User: What is the target, and how does the starting design sit on it?
Target: MNLKEIKELIEMVQGTGISEIELEREGFRVRIILGEAHRVHSVKEPAPSKSSPRTGEEDAEKPPASAETSVPEMVPGQIVVKSPMVGTFYRCPAPDSPPFVEVGSAVEKGQPLCIIEAMKLMNEIEADVKGSVLRILKEDKSPVEYGEPLFILEPLP
Starting binder: QLSLYEYDPDVQYRVFERDGRTYVNFIARDPRNHYYSVAVRVERGERYRLRFRARGTVVALEFELQ

The predicted pose of the binder on its target:
């Protein structure tokens, strides 16, 4: 096992919600603990840091540079779920599985809608609100771009 | 063809290739219908043991890609 393979594994587990991964085969074993174990952002504060990676990543401000992104025709109050990355759109969690949602499905906040495969990762896209799926704008296995509309939701109280 | 051993029956997988390398994306669902996935690079014919933890849920399995 070389350092490049370990680095690749680390990169593949980052951002997945996984806190620990262990991979073993003949001749090596690697265990990676994600979370507070490797926070390199704090520097000038030598005090006992709680190293929560609040390096501004909770900075929800978006530049309006992509404001020209047009969406399919929609009624006020409806929500467009857009792809956060370039990748491949999958409606199903795995081959031969039923889709996460269909048109007309009721969804809860945090409920998975699809997967975008980007780089080396399958990234789950979740509903931001309780509501129903009005339209599904992409076909399974279709390529998608950053900001591309994927779903139209109708929010419910 | 992926062979799975000692695995949670709710674990699913998707094999894909990128840049001439082979990966297996393992997908697991917790009781709240959240899906967790991790892709690992694999060599065909090598047997692996994989364990990962997400939100207190532990997934463990052994596998070999032929």
């Amino acid at each position: 096992m070389n350092l490049k393979e370990i680095k690749e594994l680390i990169e593949m587990v980052q951002g997945t919600g996984i806190s620990e991964i262990e991979l073993e085969r003949e001749g090596f074993r690697v265990r990676i603990i994600l979370g507070e174990a490797h926070r390199v952002h704090s520097v000038k504060e030598p005090a006992p840091s709680k190293s929560s990676p609040r390096t501004g990543e909770e900075d929800a401000e978006k530049p309006p540079a992509s404001a020209e992104t047009s969406v399919p025709e929609m009624v006020p109050g409806q929500i467009v779920v857009k792809s956060p990355m370039v990748g491949t759109f999958y409606r199903c969690p795995a081959p031969d599985s039923p889709p996460f949602v269909e048109v007309g499905s009721a969804v809860e906040k945090g409920q998975p809608l699809c997967i975008i495969e980007a780089m080396k990762l399958m990234n789950e896209i979740e509903a931001d609100v309780k509501g129903s799926v009005l339209r599904i704008l992409k076909e399974d296995k279709s390529p998608v771009e950053y900001g591309e509309p994927l779903f139209i939701l109708e929010p419910l109280p | 063809q992926l062979s799975l051993y000692e695995y949670d029956p709710d674990v699913q997988y998707r094999v894909f290739e990128r840049d001439g390398r082979t990966y297996v994306n393992f997908i697991a669902r917790d009781p709240r219908n959240h899906y967790y996935s991790v892709a690992v690079r694999v060599e065909r014919g090598e047997r692996y043991r994989l364990r990962f933890r997400a939100r207190g849920t532990v997934v463990a399995l052994e596998f070999e890609l032929q």

Expert: The target is the biotin carboxyl carrier protein of bacterial acetyl-CoA carboxylase, and the design is a 66-residue minibinder. All structures and binding effects here come from computation, not experiment.

The binder's fifth strand pairs with target S19, E20, E22 and E24 through backbone hydrogen bonds, while binder L50 and F52 rest against target I18, I21 and L23. Strands 2 to 4 reach further across the target, including M119 and M122. This design is the current lead as we begin.

User: The first step is F16Q, I27V, E43D and R47Y. Binder I27 touches target P93, E43 sits near the like-charged target E5, and F16 and R47 make only glancing contact. Could these edits boost binding?

Expert: No, predicted binding falls sharply, and no reliable pose emerges. D43 keeps the negative charge, and the old contacts do little to explain so large a loss.

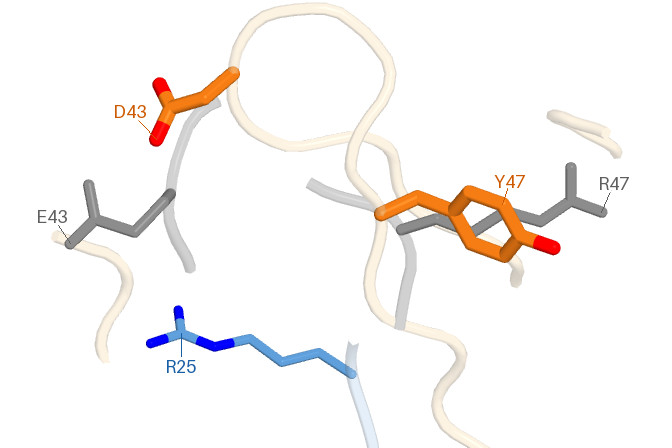
Binder edits R47Y and E43D overlaid on the earlier pose near target R25, with old side chains gray, new ones orange and target residues blue. Throughout, dashed lines are the polar contacts of just the one model drawn; some don't hold up in repeat predictions, and the text doesn't count them.

User: Is binding gained or reduced with Y23R, R47K and R49S? Binder Y23 hydrogen-bonds to target E8 and lies against M12, R47 grazes the target, and R49 pairs with the target's E24 backbone.

Expert: Reduced, in the prediction, and the pose is uncertain. Arginine could pair with E8, but may cover M12 less well than a ring.

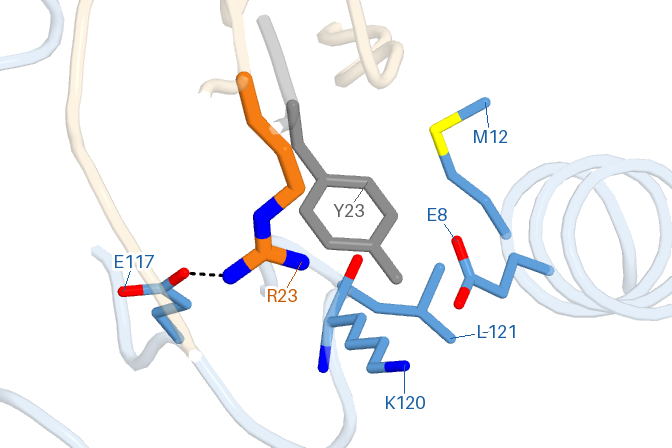
Binder edit Y23R with target E8, M12 and L121.

User: Should a variant with Q12R, F52V and R53K bind worse than the current lead? Binder Q12 hydrogen-bonds to target S97, F52 covers target I18 and I21, and R53 forms a salt bridge with target E20.

Expert: Yes, it is predicted to bind worse, with no dependable pose. Lysine keeps the charge, but valine may be too small for the two isoleucines.

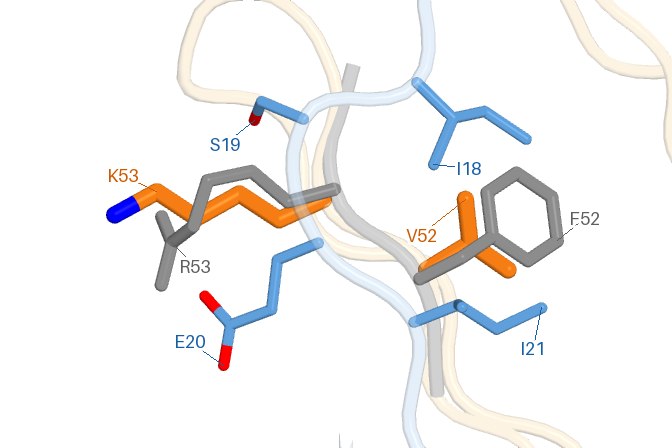
Binder edits R53K and F52V overlaid on the earlier pose by target I18, E20 and I21.

User: What is your estimate for N25M, L50D, F52Y and R53M? Binder N25 touches target M122, L50 and F52 cover the target's I18, I21 and L23, and R53 pairs with target E20.

Expert: They weaken binding greatly, by this estimate, and the placement is unresolved. D50 would press a charge against hydrophobic side chains, and M53 cannot form a salt bridge. Either could contribute.

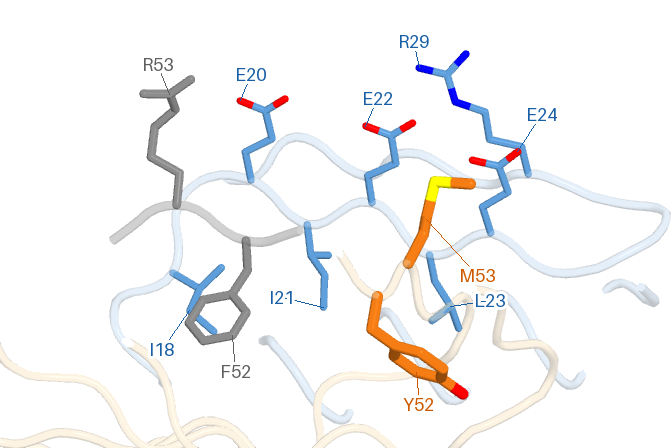
Binder edits R53M and F52Y overlaid on the earlier pose by target I18, E20 and I21.

User: Could Q1G, S3T and R14N boost binding? Binder Q1 and S3 have no lasting contacts, while R14 lies against target Y90, P95 and M122.

Expert: No, predicted binding stays about level, so the lead is unchanged. The pose shifts, N14 just grazes target M85 and V86, and binder R18 stops packing against target M119. The arginine's contacts appear dispensable.

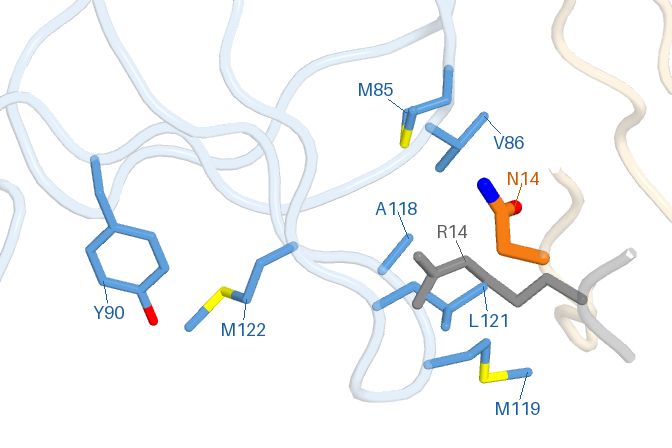
Binder edit R14N with target M85, V86, Y90 and M122.

User: Is binding gained or reduced with F16Y, R18I and A54S? Binder F16 grazes target E117, R18 forms a salt bridge with E117 and a hydrogen bond to the target's M119 backbone, and A54 touches target I18.

Expert: Neither; the prediction is about the same, and the lead stays. I18 on the binder makes no lasting contact, but Y16 reaches target M122 and S54 adds a hydrogen bond to the target's G17 backbone. Gains and losses may cancel.

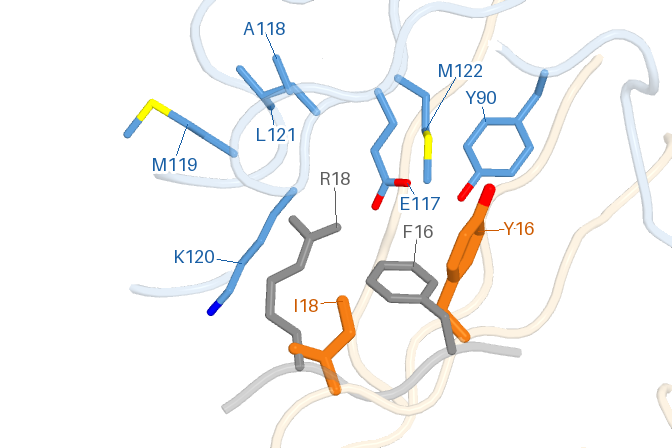
Binder edits F16Y and R18I with target E117, M119 and M122.

User: Should R14P, N25E and H34R leave binding worse than the current lead's? Binder R14 and N25 both touch target M122, and H34 skims target G110.

Expert: Yes, worse in the model, with no trustworthy pose. Proline lacks a backbone NH and may disturb strand 2, while E25 puts a charge beside a methionine.

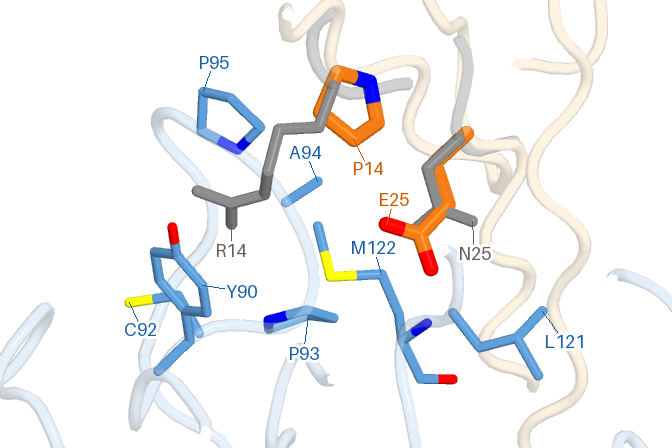
Binder edits R14P and N25E overlaid on the earlier pose by target Y90, P95 and M122.

User: Do R14Q, Y35F and R49L strengthen, weaken or preserve binding? Binder R14 meets target Y90, P95 and M122, Y35 meets target F100 and P112, and R49 pairs with the target's E24 backbone.

Expert: They strengthen it greatly, by this estimate, and all three carry forward into a new lead. The pose shifts. Q14 hydrogen-bonds to the target's V86 backbone and lies against V86 and M119. F35 settles on target P84, M85, N123 and I125, while L49 keeps the strand pairing and adds side-chain contact with E24.

Binder Q12 now reaches target M119, F16 meets target Y146, and N25 hydrogen-bonds to the target's P84 backbone. Binder R18 leaves M119, and R41 loses its salt bridge to target E8. The largely nonpolar patch plausibly suits phenylalanine, with glutamine satisfying exposed backbone, but no single edit can take the credit.

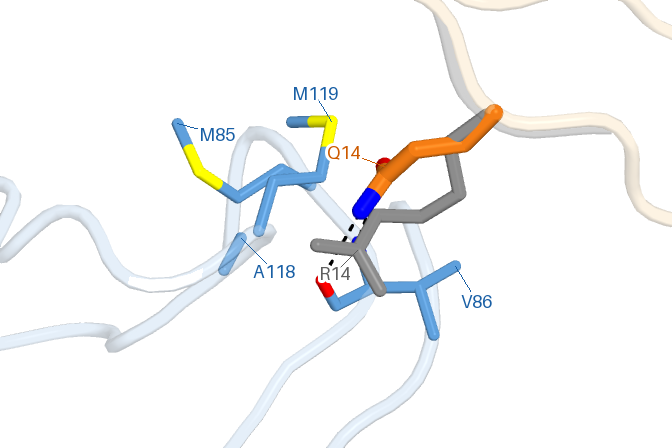
Binder edit R14Q, with the old binder overlaid on the new pose, by target V86 and M119.

User: Could F16H, Y48E, L49F and R51Q boost binding? Binder F16 touches target V86 and Y146, Y48 covers target L23 and R25, L49 lies along target E24, and R51 forms a salt bridge with target E22.

Expert: No, predicted binding drops steeply, without a settled pose. Losing the salt bridge and making two aromatic contacts more polar could both matter.

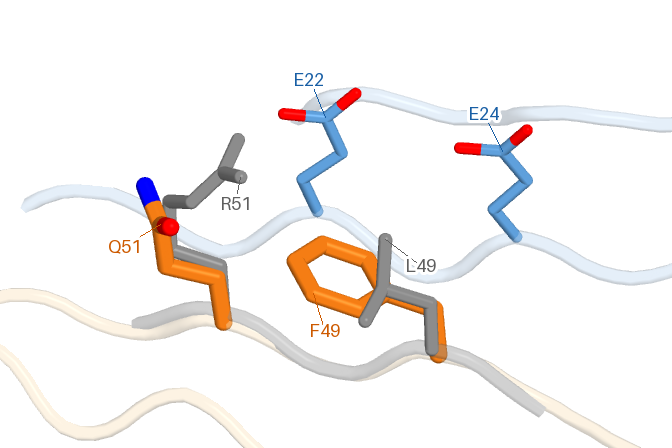
Binder edits R51Q and L49F overlaid on the earlier pose by target E22 and E24.

User: Is binding gained or reduced with F35L, S37L and R41Q? Binder F35 fills the patch around target M85, S37 hydrogen-bonds to the target's P84 backbone, and R41 forms a salt bridge with target E5.

Expert: Reduced, as modelled. L35 retains only N123, although L37 now lies against P84 and M85. Q41 merely brushes target E5 and E8, and binder Q12 loses target M119. The larger residue at 37 apparently does not make up for these losses.

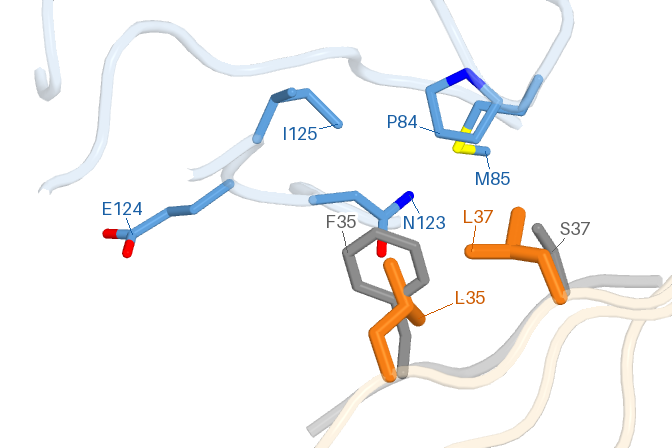
Binder edits F35L and S37L with target P84, M85, N123 and I125.

User: Should the variant with Q14N, Y36W, E46K and Y48L bind worse than the current lead? Binder Q14 bonds to the target's V86 backbone, Y48 covers target L23 and R25, and Y36 and E46 only graze the target.

Expert: Yes, far worse by prediction, and its pose is unclear. Asparagine may be too short to make the V86 bond, and K46 would bring a like charge near target R25.

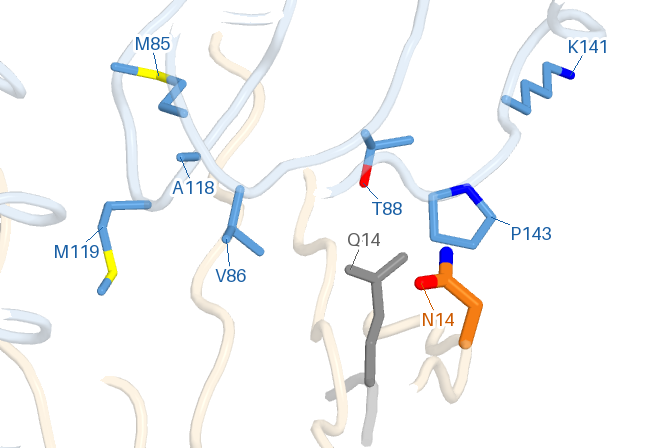
Binder edit Q14N with target M85, V86 and M119.

User: What is your estimate for N25R, E46M, L50D and R53E? Binder N25 contacts target P84 and Y146, E46 skims target R25, L50 covers target I21 and L23, and R53 pairs with target E20.

Expert: Binding is estimated to weaken greatly, with no reliable pose. L50D again sets a charge against a hydrophobic surface, and E53 would probably repel E20.

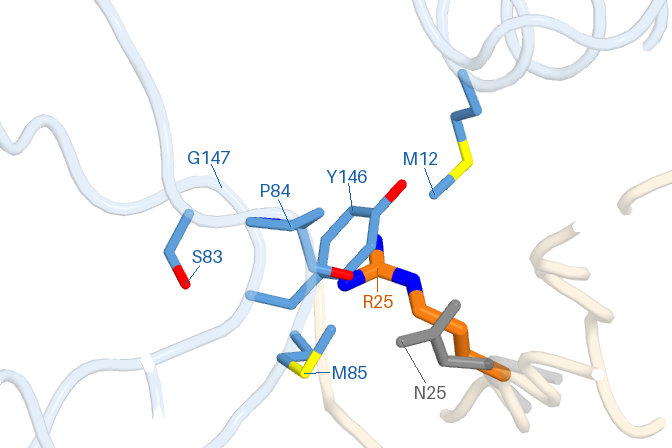
Binder edit N25R overlaid on the earlier pose by target P84 and Y146.

User: Could R21Y, Y23R, V38T and R51L boost binding? Binder R21 grazes target E8, Y23 contacts target E8 and M12, V38 touches target I18, and R51 pairs with target E22.

Expert: No, the predicted loss is large, and the placement is doubtful. Threonine brings a hydroxyl to a hydrophobic spot, while the Y23 ring and the R51 charge also disappear, so the cause cannot be isolated.

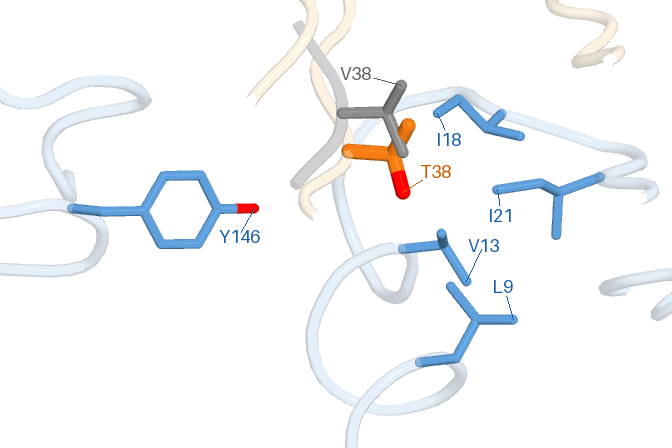
Binder edit V38T with target V13, I18 and I21.

User: Is binding gained or reduced with Y13R, Q14M, I27L and R47E? Binder Q14 bonds to the target's V86 backbone, I27 rests on target M85 and M119, and Y13 and R47 make slight contact.

Expert: Greatly reduced, in the prediction, with no firm pose. Methionine cannot replace glutamine's side-chain hydrogen bond, and leucine may suit the strand less well than the beta-branched isoleucine.

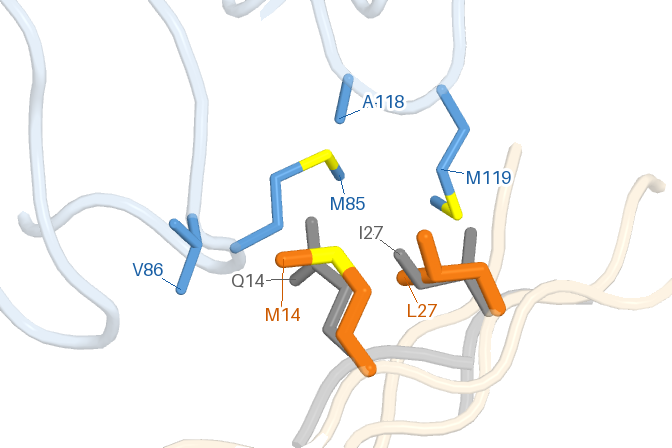
Binder edits Q14M and I27L overlaid on the earlier pose by target M85, V86 and M119.

User: Should N25L, A39D, E46S and F52W leave binding worse than the current lead's? Binder N25 bonds to the target's P84 backbone, A39 touches target Y146, E46 skims target R25, and F52 covers target I18 and I21.

Expert: Yes, much worse as computed, and the pose is undetermined. L25 gives up a polar side chain, D39 puts a charge against a ring, and W52 may be too bulky.

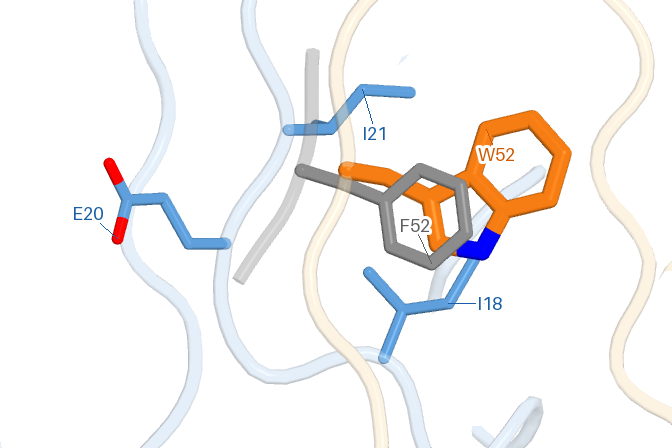
Binder edit F52W with target I18, E20 and I21.

User: Do D10N, S37A, V38I and T57L strengthen, weaken or preserve binding? Binder S37 bonds to the target's P84 backbone, V38 touches target I18, and D10 and T57 have no lasting contacts.

Expert: They strengthen it, by this estimate, and all four join the current lead. I38 reaches target M12, V13 and I21 as well as I18. A37 gives up the hydrogen bond, while N10 and L57 remain off the interface. Binder Y36 gains target G17, and V40 loses target L23. Better filling of the hydrophobic pocket by I38 is a plausible reason, though that edit is never tried alone.

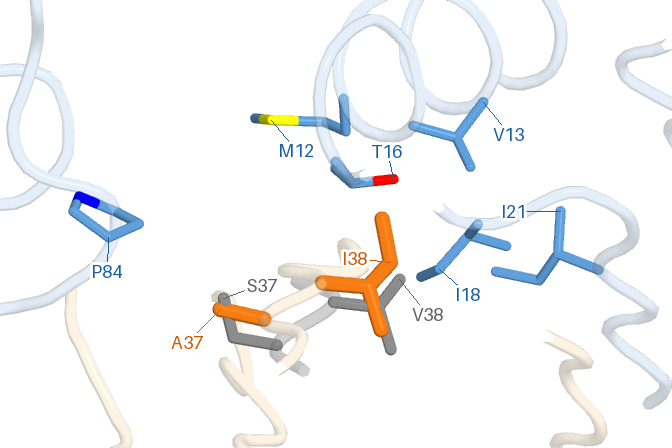
Binder edits V38I and S37A with target M12, V13, I18, I21 and P84.

User: Could Q14W, F35L, E46D and L49Y boost binding? Binder Q14 bonds to the target's V86 backbone, F35 spans the patch around target M85, E46 skims target R25, and L49 lies along target E24.

Expert: No, predicted binding falls sharply. W14 touches target A118 and M119 but loses the V86 bond, and L35 keeps only P84 and N123. Y49 preserves the E24 contacts. D46 gains a salt bridge with R25, while binder Y48 loses its hydrogen bond there, and binder Q12 and A54 also lose contacts. The losses at 14 and 35 may outweigh the new charge pair.

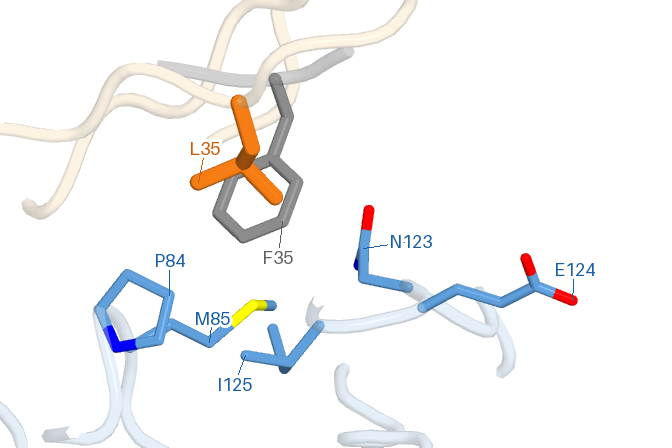
Binder edit F35L with target P84, M85, N123 and I125.

User: Which design comes out best, and what does this target want?

Expert: The best carries D10N, R14Q, Y35F, S37A, V38I, R49L and T57L. It has a confidently modelled interface and is predicted to bind far better than the start.
Final binder: QLSLYEYDPNVQYQVFERDGRTYVNFIARDPRNHFYAIAVRVERGERYLLRFRARGLVVALEFELQ

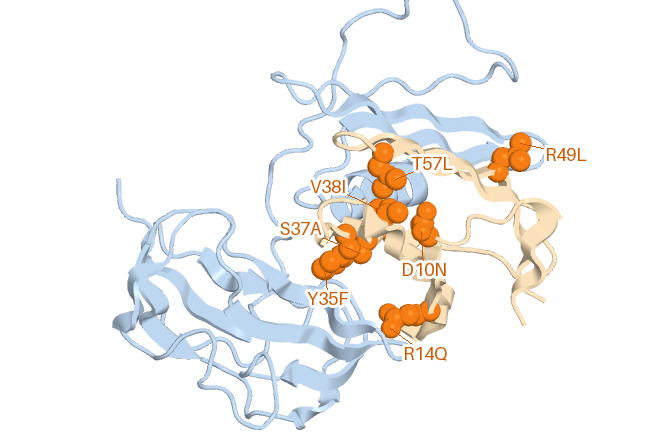
The final complex, with the target pale blue, the binder pale orange and side chains that differ from the start as orange spheres.

The predictions favor a binder strand paired with target S19 to E24, with arginines at binder 51 and 53 facing target E22 and E20. Beside it, they favor hydrophobic I38, L50 and F52 over target M12, V13, I18, I21 and L23, flanked by binder Y23 and Y48.

Around target P84, M85, V86 and M119, they favor a phenylalanine at binder 35, an isoleucine at 27, and the amides Q14 and N25 to bond with exposed backbone. Alanine is enough at 37.

They disfavor variants that put an acid at binder 50, shrink 35 to leucine, replace F52 or either tyrosine, or remove the charge at 51 or 53. Because every step combines edits, these preferences remain inferences.